Client: The target is a glucosaminidase from Bacteroidales, possibly a single domain of it: MEKGEFVKGYGGAARMAGELYGMNPVVILAQAAIESGWGESTLAVKYHNFFGITGYGVTNAYWHGGKTDLGSGGLLFRRYDTPEHSFLDFARLVFTAYPQAAAVSAYPAAYAQEIAYSRYISEVNGDNRAAYRKMLVSIARQIQLLISN

The starting design is a 73-residue minibinder: MSVEEMSREELEKELKAIIKEVGFSKMPKRLQIAIESFMKNPEKYSIIALREIVRDAREYKKKFEEKKKKKEQ

Predicted starting complex, target first:
């Protein structure tokens, strides 16, 4: 999927989630791009999970307990009924578990710093925090430019 | 002076001065949310967050001063 198509296709979901949870849709969309390879991952295409949220924990308004191991027999990921549900579940997660990051989401550099040096990375990307921070800032800038076009 | 050249203490002092001058409730909502969270637990934020907040507050202060000058004309 072209980057412009990704932003156009999922910008609405990011705006909806951002409005509900008081977050900048640009950083939501940037993390979706990072975690889903701009919407091309099997997890995103088949199972609507754009953020790689694992299939553990308590169900909520957006996640009803569906799971997939992607045929691996290993780690479980959430399955969603729609892409919008994964965007909402992600925003809910950040708002509740990472409120420091959520509060500064209007500033992508500040948000990226808070996320990269939180427990979010140990849940998603392992221990390369500096690389994740730089990537998030870079992709958020790309998305901002695409939206402004 | 660039926010990148300022100490944490200098940045906090300027932020408080801007808030006093323009009024917290008149600032954009994005800035109010960030300032409230920062002031609640300043030690939990990196200097990067404080720099971004001060930069945005300075920009708002400029707009506030321009509007004030226009009314005085």
């Amino acid at each position: 999927m072209e980057k412009g198509e990704f932003v156009k296709g999922y910008g609405g979901a990011a705006r909806m989630a951002g409005e509900l949870y008081g977050m900048n849709p640009v950083v939501i969309l940037a993390q979706a791009a990072i975690e889903s390879g701009w919407g091309e991952s099997t997890l995103a295409v088949k199972y609507h999970n754009f953020f790689g949220i694992t299939g553990y924990g308590v169900t909520n308004a957006y996640w009803h307990g569906g799971k997939t191991d992607l045929g691996s027999g290993g780690l479980l990921f959430r399955r969603y009924d729609t892409p919008e549900h994964s965007f909402l579940d992600f925003a809910r997660l950040v708002f509740t578990a990472y409120p420091q990051a959520a509060a500064v989401s209007a500033y992508p550099a500040a948000y990226a710093q808070e996320i990269a040096y939180s427990r979010y990375i140990s849940e998603v990307n392992g221990d390369n925090r500096a690389a994740y921070r730089k990537m998030l800032v870079s992709i958020a800038r790309q998305i901002q430019l695409l939206i402004s076009n | 002076m660039s926010v990148e050249e300022m100490s944490r203490e200098e940045l906090e002092k300027e932020l408080k001065a801007i808030i006093k001058e323009v009024g917290f409730s008149k600032m954009p909502k994005r800035l109010q949310i960030a300032i409230e969270s920062f002031m609640k637990n300043p030690e939990k934020y990196s200097i990067i967050a404080l720099r971004e907040i001060v930069r945005d507050a300075r920009e708002y202060k400029k707009k506030f001063e321009e509007k004030k000058k226009k009314k005085e004309q």

What does the site look like?

Consultant: The target offers helical residues P99, Q100, A103, V104, A109, A110, Q113 and E114, plus loop residues G22, A106 and Y107. The binder meets it with helix 2, helix 3 and the loop between them. All structures and outcomes here are computed predictions, untested by experiment. Each step is compared with the parent sequence, the best design so far.

Client: Briefly, what do Y to S at position 45 and E to D at position 52 do to binding?

Consultant: They are predicted to impair it severely, leaving no reliable bound structure. In the parent sequence, binder Y45 lies against target Q100, V104 and E114 and hydrogen-bonds to Q100's backbone, while binder E52 rests on target Y107 and A109. Both replacements shorten the side chain, probably giving up that coverage.

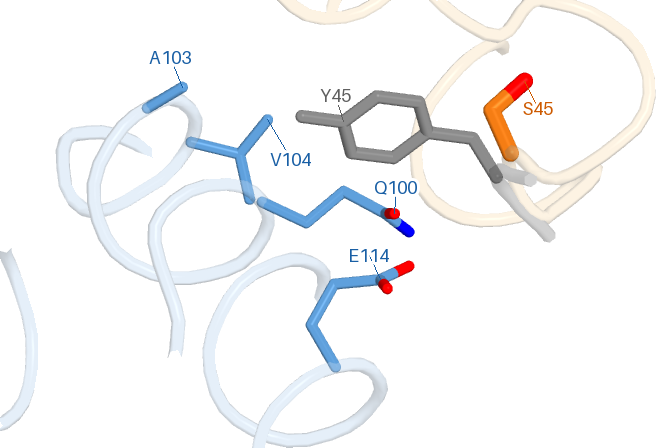
Y to S at position 45, overlaid on the parent's pose near target Q100, V104 and E114, with the old side chain gray, the new one orange and the target blue. Only one of the repeated predictions is pictured each time, with dashes for its possible hydrogen bonds; the text follows the consensus of the predictions, so the two can differ.

Client: Is Y to F at position 45, with A to S at position 49, a downgrade?

Consultant: No, a predicted upgrade, and this becomes the parent sequence. F45 gives up the hydroxyl and its hydrogen bond but covers target Q100, A103 and V104, a largely nonpolar patch. In helix 3, A49 only grazes target A110 and E114, whereas S49 hydrogen-bonds to E114. Binder S46 also gains side-chain and backbone bonds to E114. These gains apparently outweigh losing binder K44's backbone bond to Q100 and some contact with target A109 and Q113.

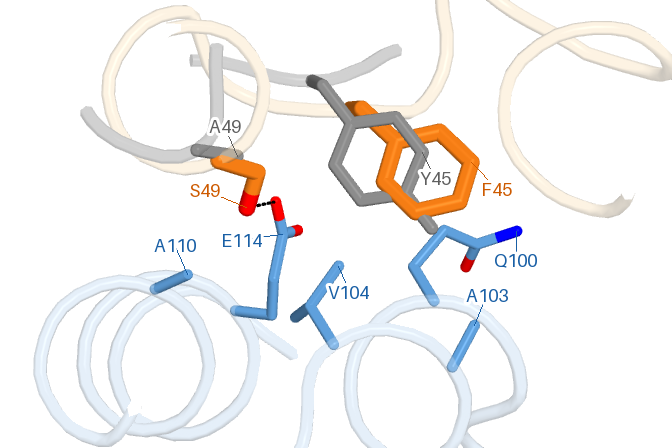
Y to F at position 45 and A to S at position 49, with target Q100, A103, V104 and E114.

Client: Do S to V at position 37 and S to Y at position 49 strengthen the hold?

Consultant: No, predicted binding gets much weaker, with no trustworthy pose. Binder S37, in helix 2, just brushes target P99 and A103. Both replacements add bulk close to the target, and tyrosine removes the serine that bonds to E114, so either could be responsible.

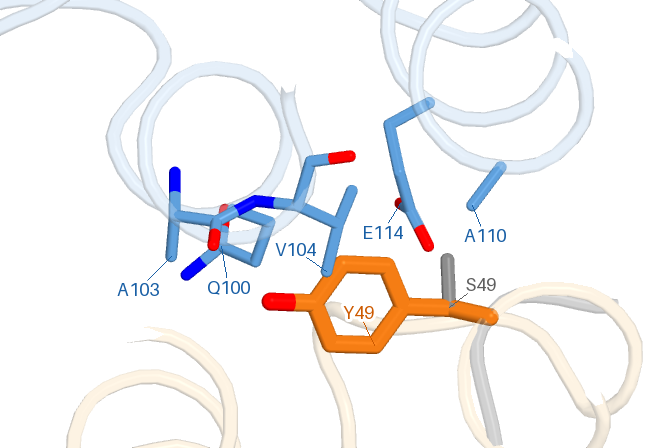
S to Y at position 49, overlaid on the parent's pose near target V104, A110 and E114.

Client: If I leave I to M at position 48 with E to Y at position 52 off the panel, do I miss a better binder?

Consultant: No, predicted binding declines steeply. In helix 3, M48 touches target Q113 as isoleucine does, and Y52 keeps glutamate's contacts with target Y107 and A110 while adding A109. The contacts don't explain the decline.

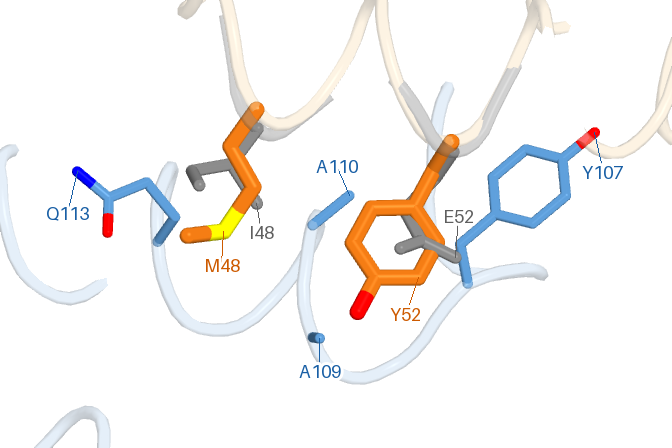
I to M at position 48 and E to Y at position 52, with target Y107, A109, A110 and Q113.

Client: True or false: A to L at position 34 with S to P at position 37 changes binding very little.

Consultant: False; predicted binding deteriorates badly, and no convincing complex emerges. Binder A34 lightly touches target A103, V104 and Y107, so leucine may crowd them. Proline, lacking a backbone NH, may also distort helix 2.

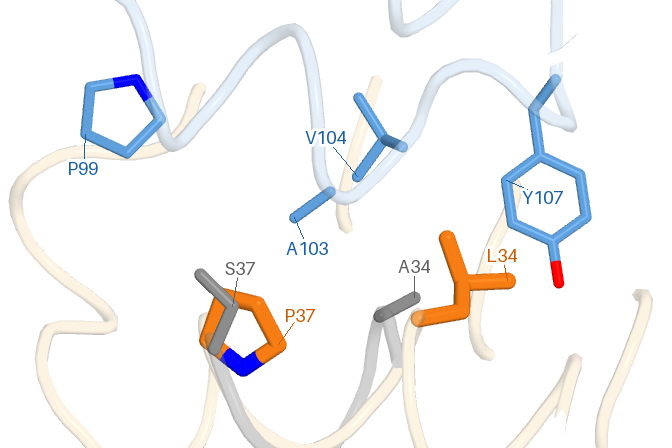
A to L at position 34 and S to P at position 37, overlaid on the parent's pose near target P99, A103, V104 and Y107.

Client: With F to Y at position 45 and S to D at position 46, would the binder lose grip?

Consultant: Yes, its modelled grip loosens greatly, and the pose shifts. Y45 leaves the Q100 patch to touch target A110 and bond to E114. D46 forms a salt bridge with target R133, and binder K44 one with E114, but S46's and S49's bonds to E114 disappear. Aspartate plausibly repels the glutamate that serine engages.

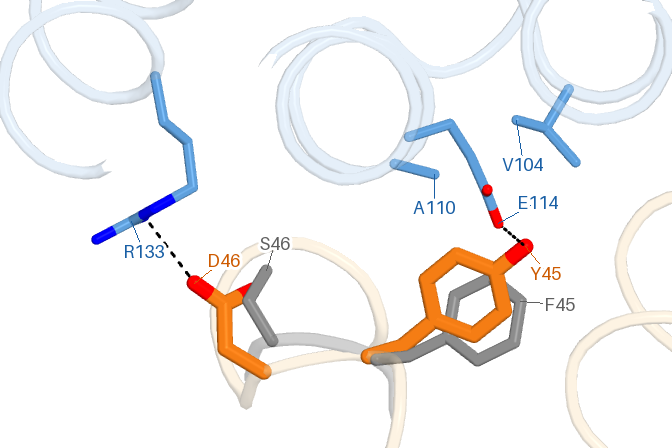
F to Y at position 45 and S to D at position 46, with the old binder laid onto the new pose near target A110, E114 and R133.

Client: In brief, how do R to A at position 30 and K to R at position 44 affect binding?

Consultant: The prediction is a major impairment. Binder R30, in helix 2, leans on target A106, while alanine scarcely reaches A106 and Y107. In the loop, R44 retains lysine's charge and its contact with target Q100. That makes the shortened position 30 the likelier cause, though it isn't isolated.

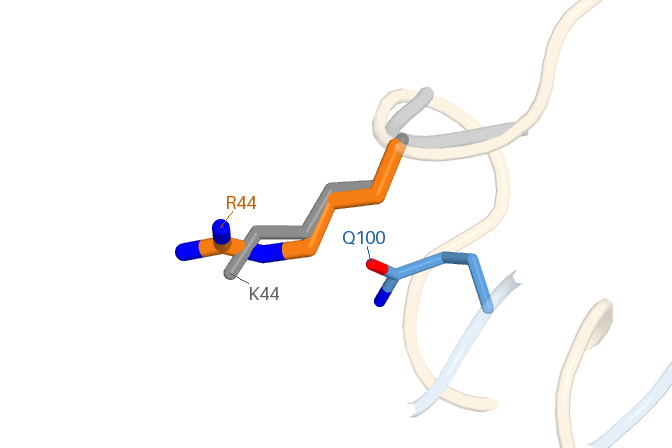
K to R at position 44, with target Q100.

Client: Should S to I at position 37 with S to K at position 49 count as a downgrade?

Consultant: Yes, a large predicted downgrade, without a dependable pose. Lysine might seem a natural partner for target E114, but it may be too long for the spot where serine bonds. Branched isoleucine may likewise crowd target P99 and A103.

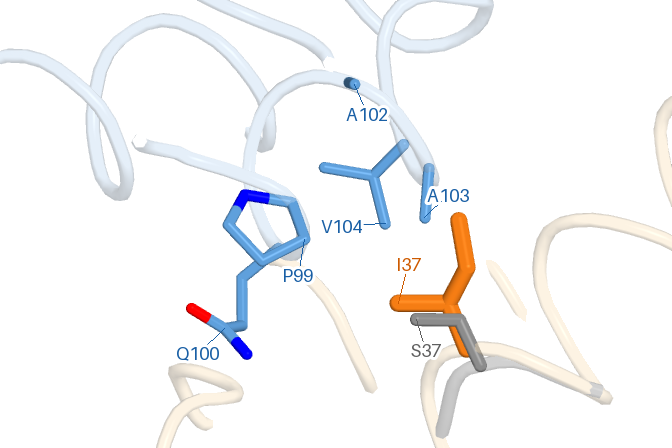
S to I at position 37, overlaid on the parent's pose near target P99, A103 and V104.

Client: Does F to N at position 45, with S to A at position 49, make the binder hold on more firmly?

Consultant: No, the computed hold is far weaker, and the binder finds no clear placement. Alanine cannot bond to target E114, but the starting design docks with A49. Suspicion therefore falls on asparagine, a small, polar substitute for the ring covering target Q100, A103 and V104.

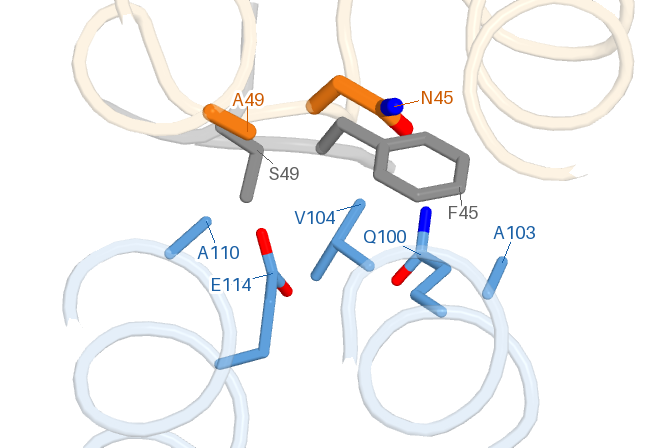
F to N at position 45 and S to A at position 49, with target Q100, A103, V104 and E114.

Client: Would omitting S to A at position 37 with F to Y at position 45 mean missing a better binder?

Consultant: No, it is expected to bind about the same, so the parent sequence stays. A37, like serine, only skims target A103. Y45 regains its bond to the backbone of target Q100 and touches Q100, V104 and E114. Either ring seems acceptable, which points toward D46 as the trouble in the step that shifts the pose.

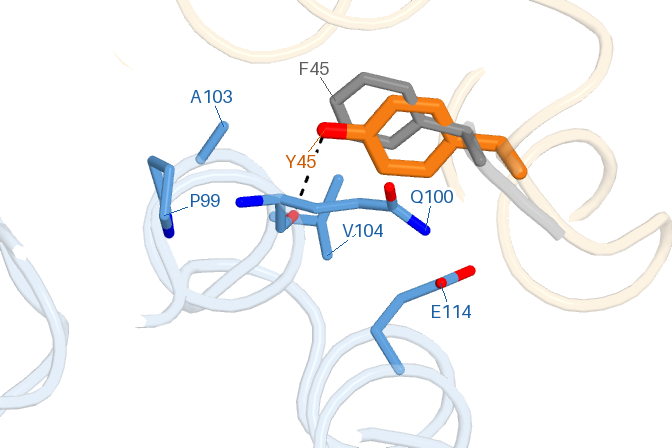
F to Y at position 45, with target Q100, V104 and E114.

Client: True or false: S to Q at position 37 with E to K at position 52 makes little difference.

Consultant: False; modelled binding deteriorates sharply, with no credible docking. Glutamine adds length beside target P99 and A103, and lysine reverses the charge next to target Y107 and A110. This step cannot separate the two effects.

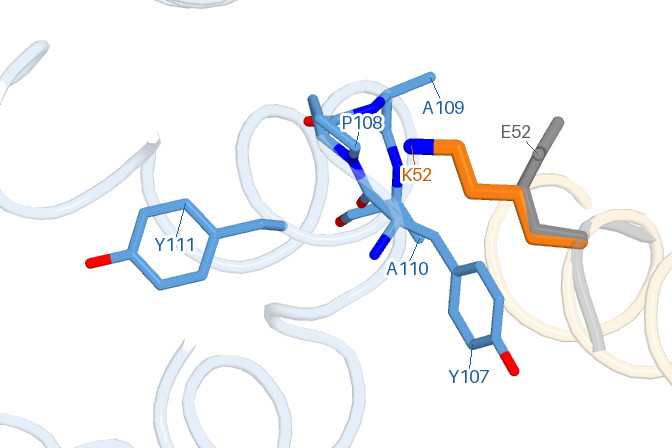
E to K at position 52, overlaid on the parent's pose near target Y107, A109 and A110.

Client: Would E to D at position 52 with D to N at position 56 loosen the grip?

Consultant: Yes, drastically in the prediction, which settles on no firm pose. Binder E52 and D56, a turn apart in helix 3, both contact target Y107, and D56 hydrogen-bonds to it. Aspartate at 52 has less reach, and neutral asparagine at 56 is probably a weaker acceptor for the tyrosine hydroxyl.

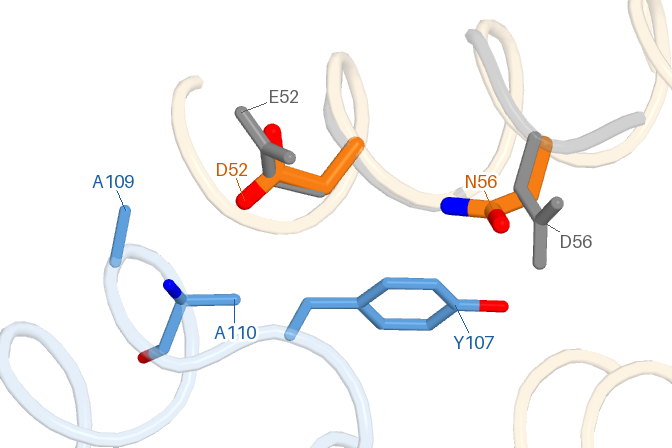
E to D at position 52 and D to N at position 56, overlaid on the parent's pose near target Y107, A109 and A110.

Client: Briefly, I to V at position 48 with Y to Q at position 60, and binding?

Consultant: It is predicted to improve, and both replacements enter the parent sequence. The smaller V48 still touches target Q113, while position 60, farther along helix 3, has no lasting target contact before or after. The contacts neither explain the gain nor say which replacement earns it.

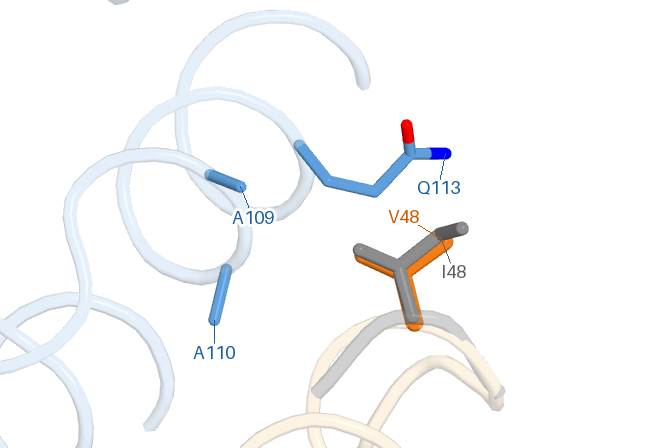
I to V at position 48, with target A109, A110 and Q113.

Client: Is S to F at position 49 with D to V at position 56 a downgrade from that parent sequence?

Consultant: Yes, a steep predicted downgrade, with the bound position left uncertain. Neither new side chain can hydrogen-bond, so the binder presumably forfeits both S49's link to target E114 and D56's to target Y107.

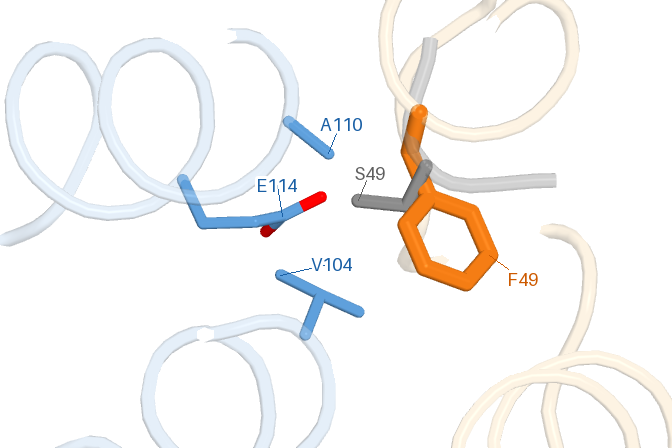
S to F at position 49, with target V104, A110 and E114.

Client: Do I to M at position 33 and S to W at position 46 strengthen the hold?

Consultant: No, predicted binding stays roughly level, and neither is kept. In helix 2, M33 trades isoleucine's contact with target A103 for G22. W46 loses serine's side-chain bond to target E114 but keeps the backbone one and spreads over target Q113, E114 and Y117, which may compensate.

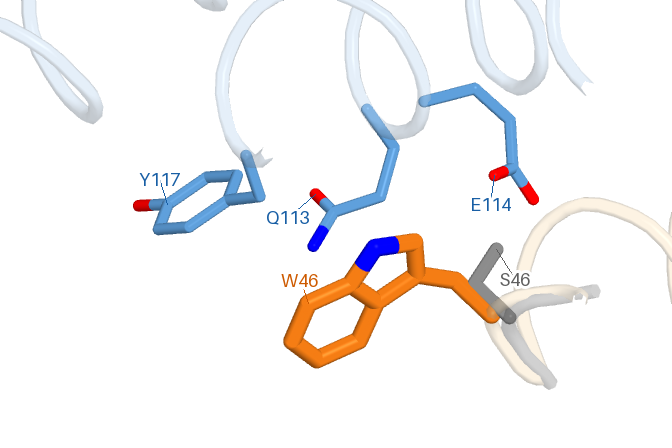
S to W at position 46, with target Q113, E114 and Y117.

Client: Do I miss a better binder by skipping S to R at position 37 with S to Y at position 49?

Consultant: No, predicted binding falls a long way. R37 bonds to the backbone of target A103, and Y49 touches target V104, Y107 and A110. However, position 49 loses its E114 bond, and binder R30, I33 and F45 lose their contacts with A106, A103 and Q100 respectively. The larger side chains seem to displace existing packing.

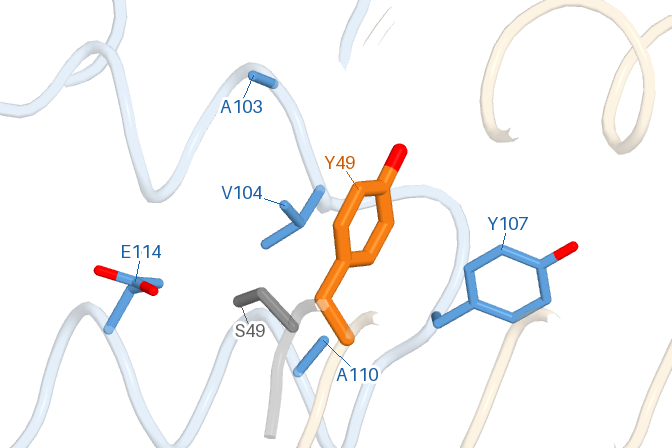
S to Y at position 49, with target V104, Y107, A110 and E114.

Client: Which design comes out best overall?

Consultant: The one with Y to F at position 45, I to V at position 48, A to S at position 49 and Y to Q at position 60. It is predicted to bind far better than the start, with a confidently modelled interface: MSVEEMSREELEKELKAIIKEVGFSKMPKRLQIAIESFMKNPEKFSIVSLREIVRDAREQKKKFEEKKKKKEQ

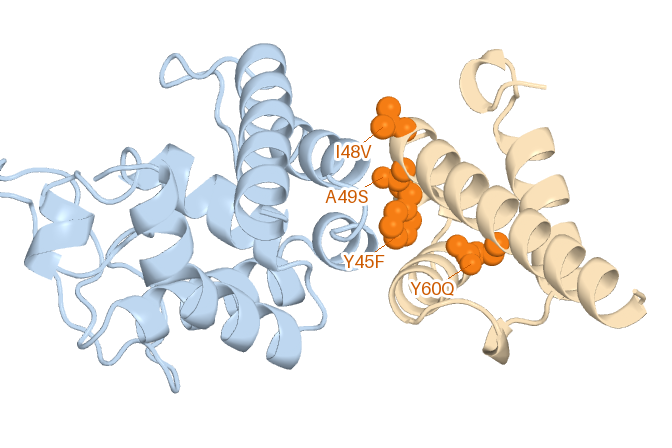
The final complex, with the target pale blue, the binder pale orange and side chains that differ from the start as orange spheres.

Client: So what does this target want from a binder?

Consultant: The predictions favor an aromatic ring, F or Y, at binder position 45 over target Q100 and V104. Target E114 suits hydrogen-bond donors: a small serine at 49, and serine at 46, where tryptophan also appears tolerated. They favor keeping E52 and D56 against target Y107, R30 against A106, and valine at 48 beside Q113, although valine's benefit is inseparable from Q60's.

They disfavor small polar residues at 45, negative charge at 46, bulk at 34 or 49, and anything but serine or alanine among the residues tried at 37. Because replacements come in pairs, these individual preferences remain inferences.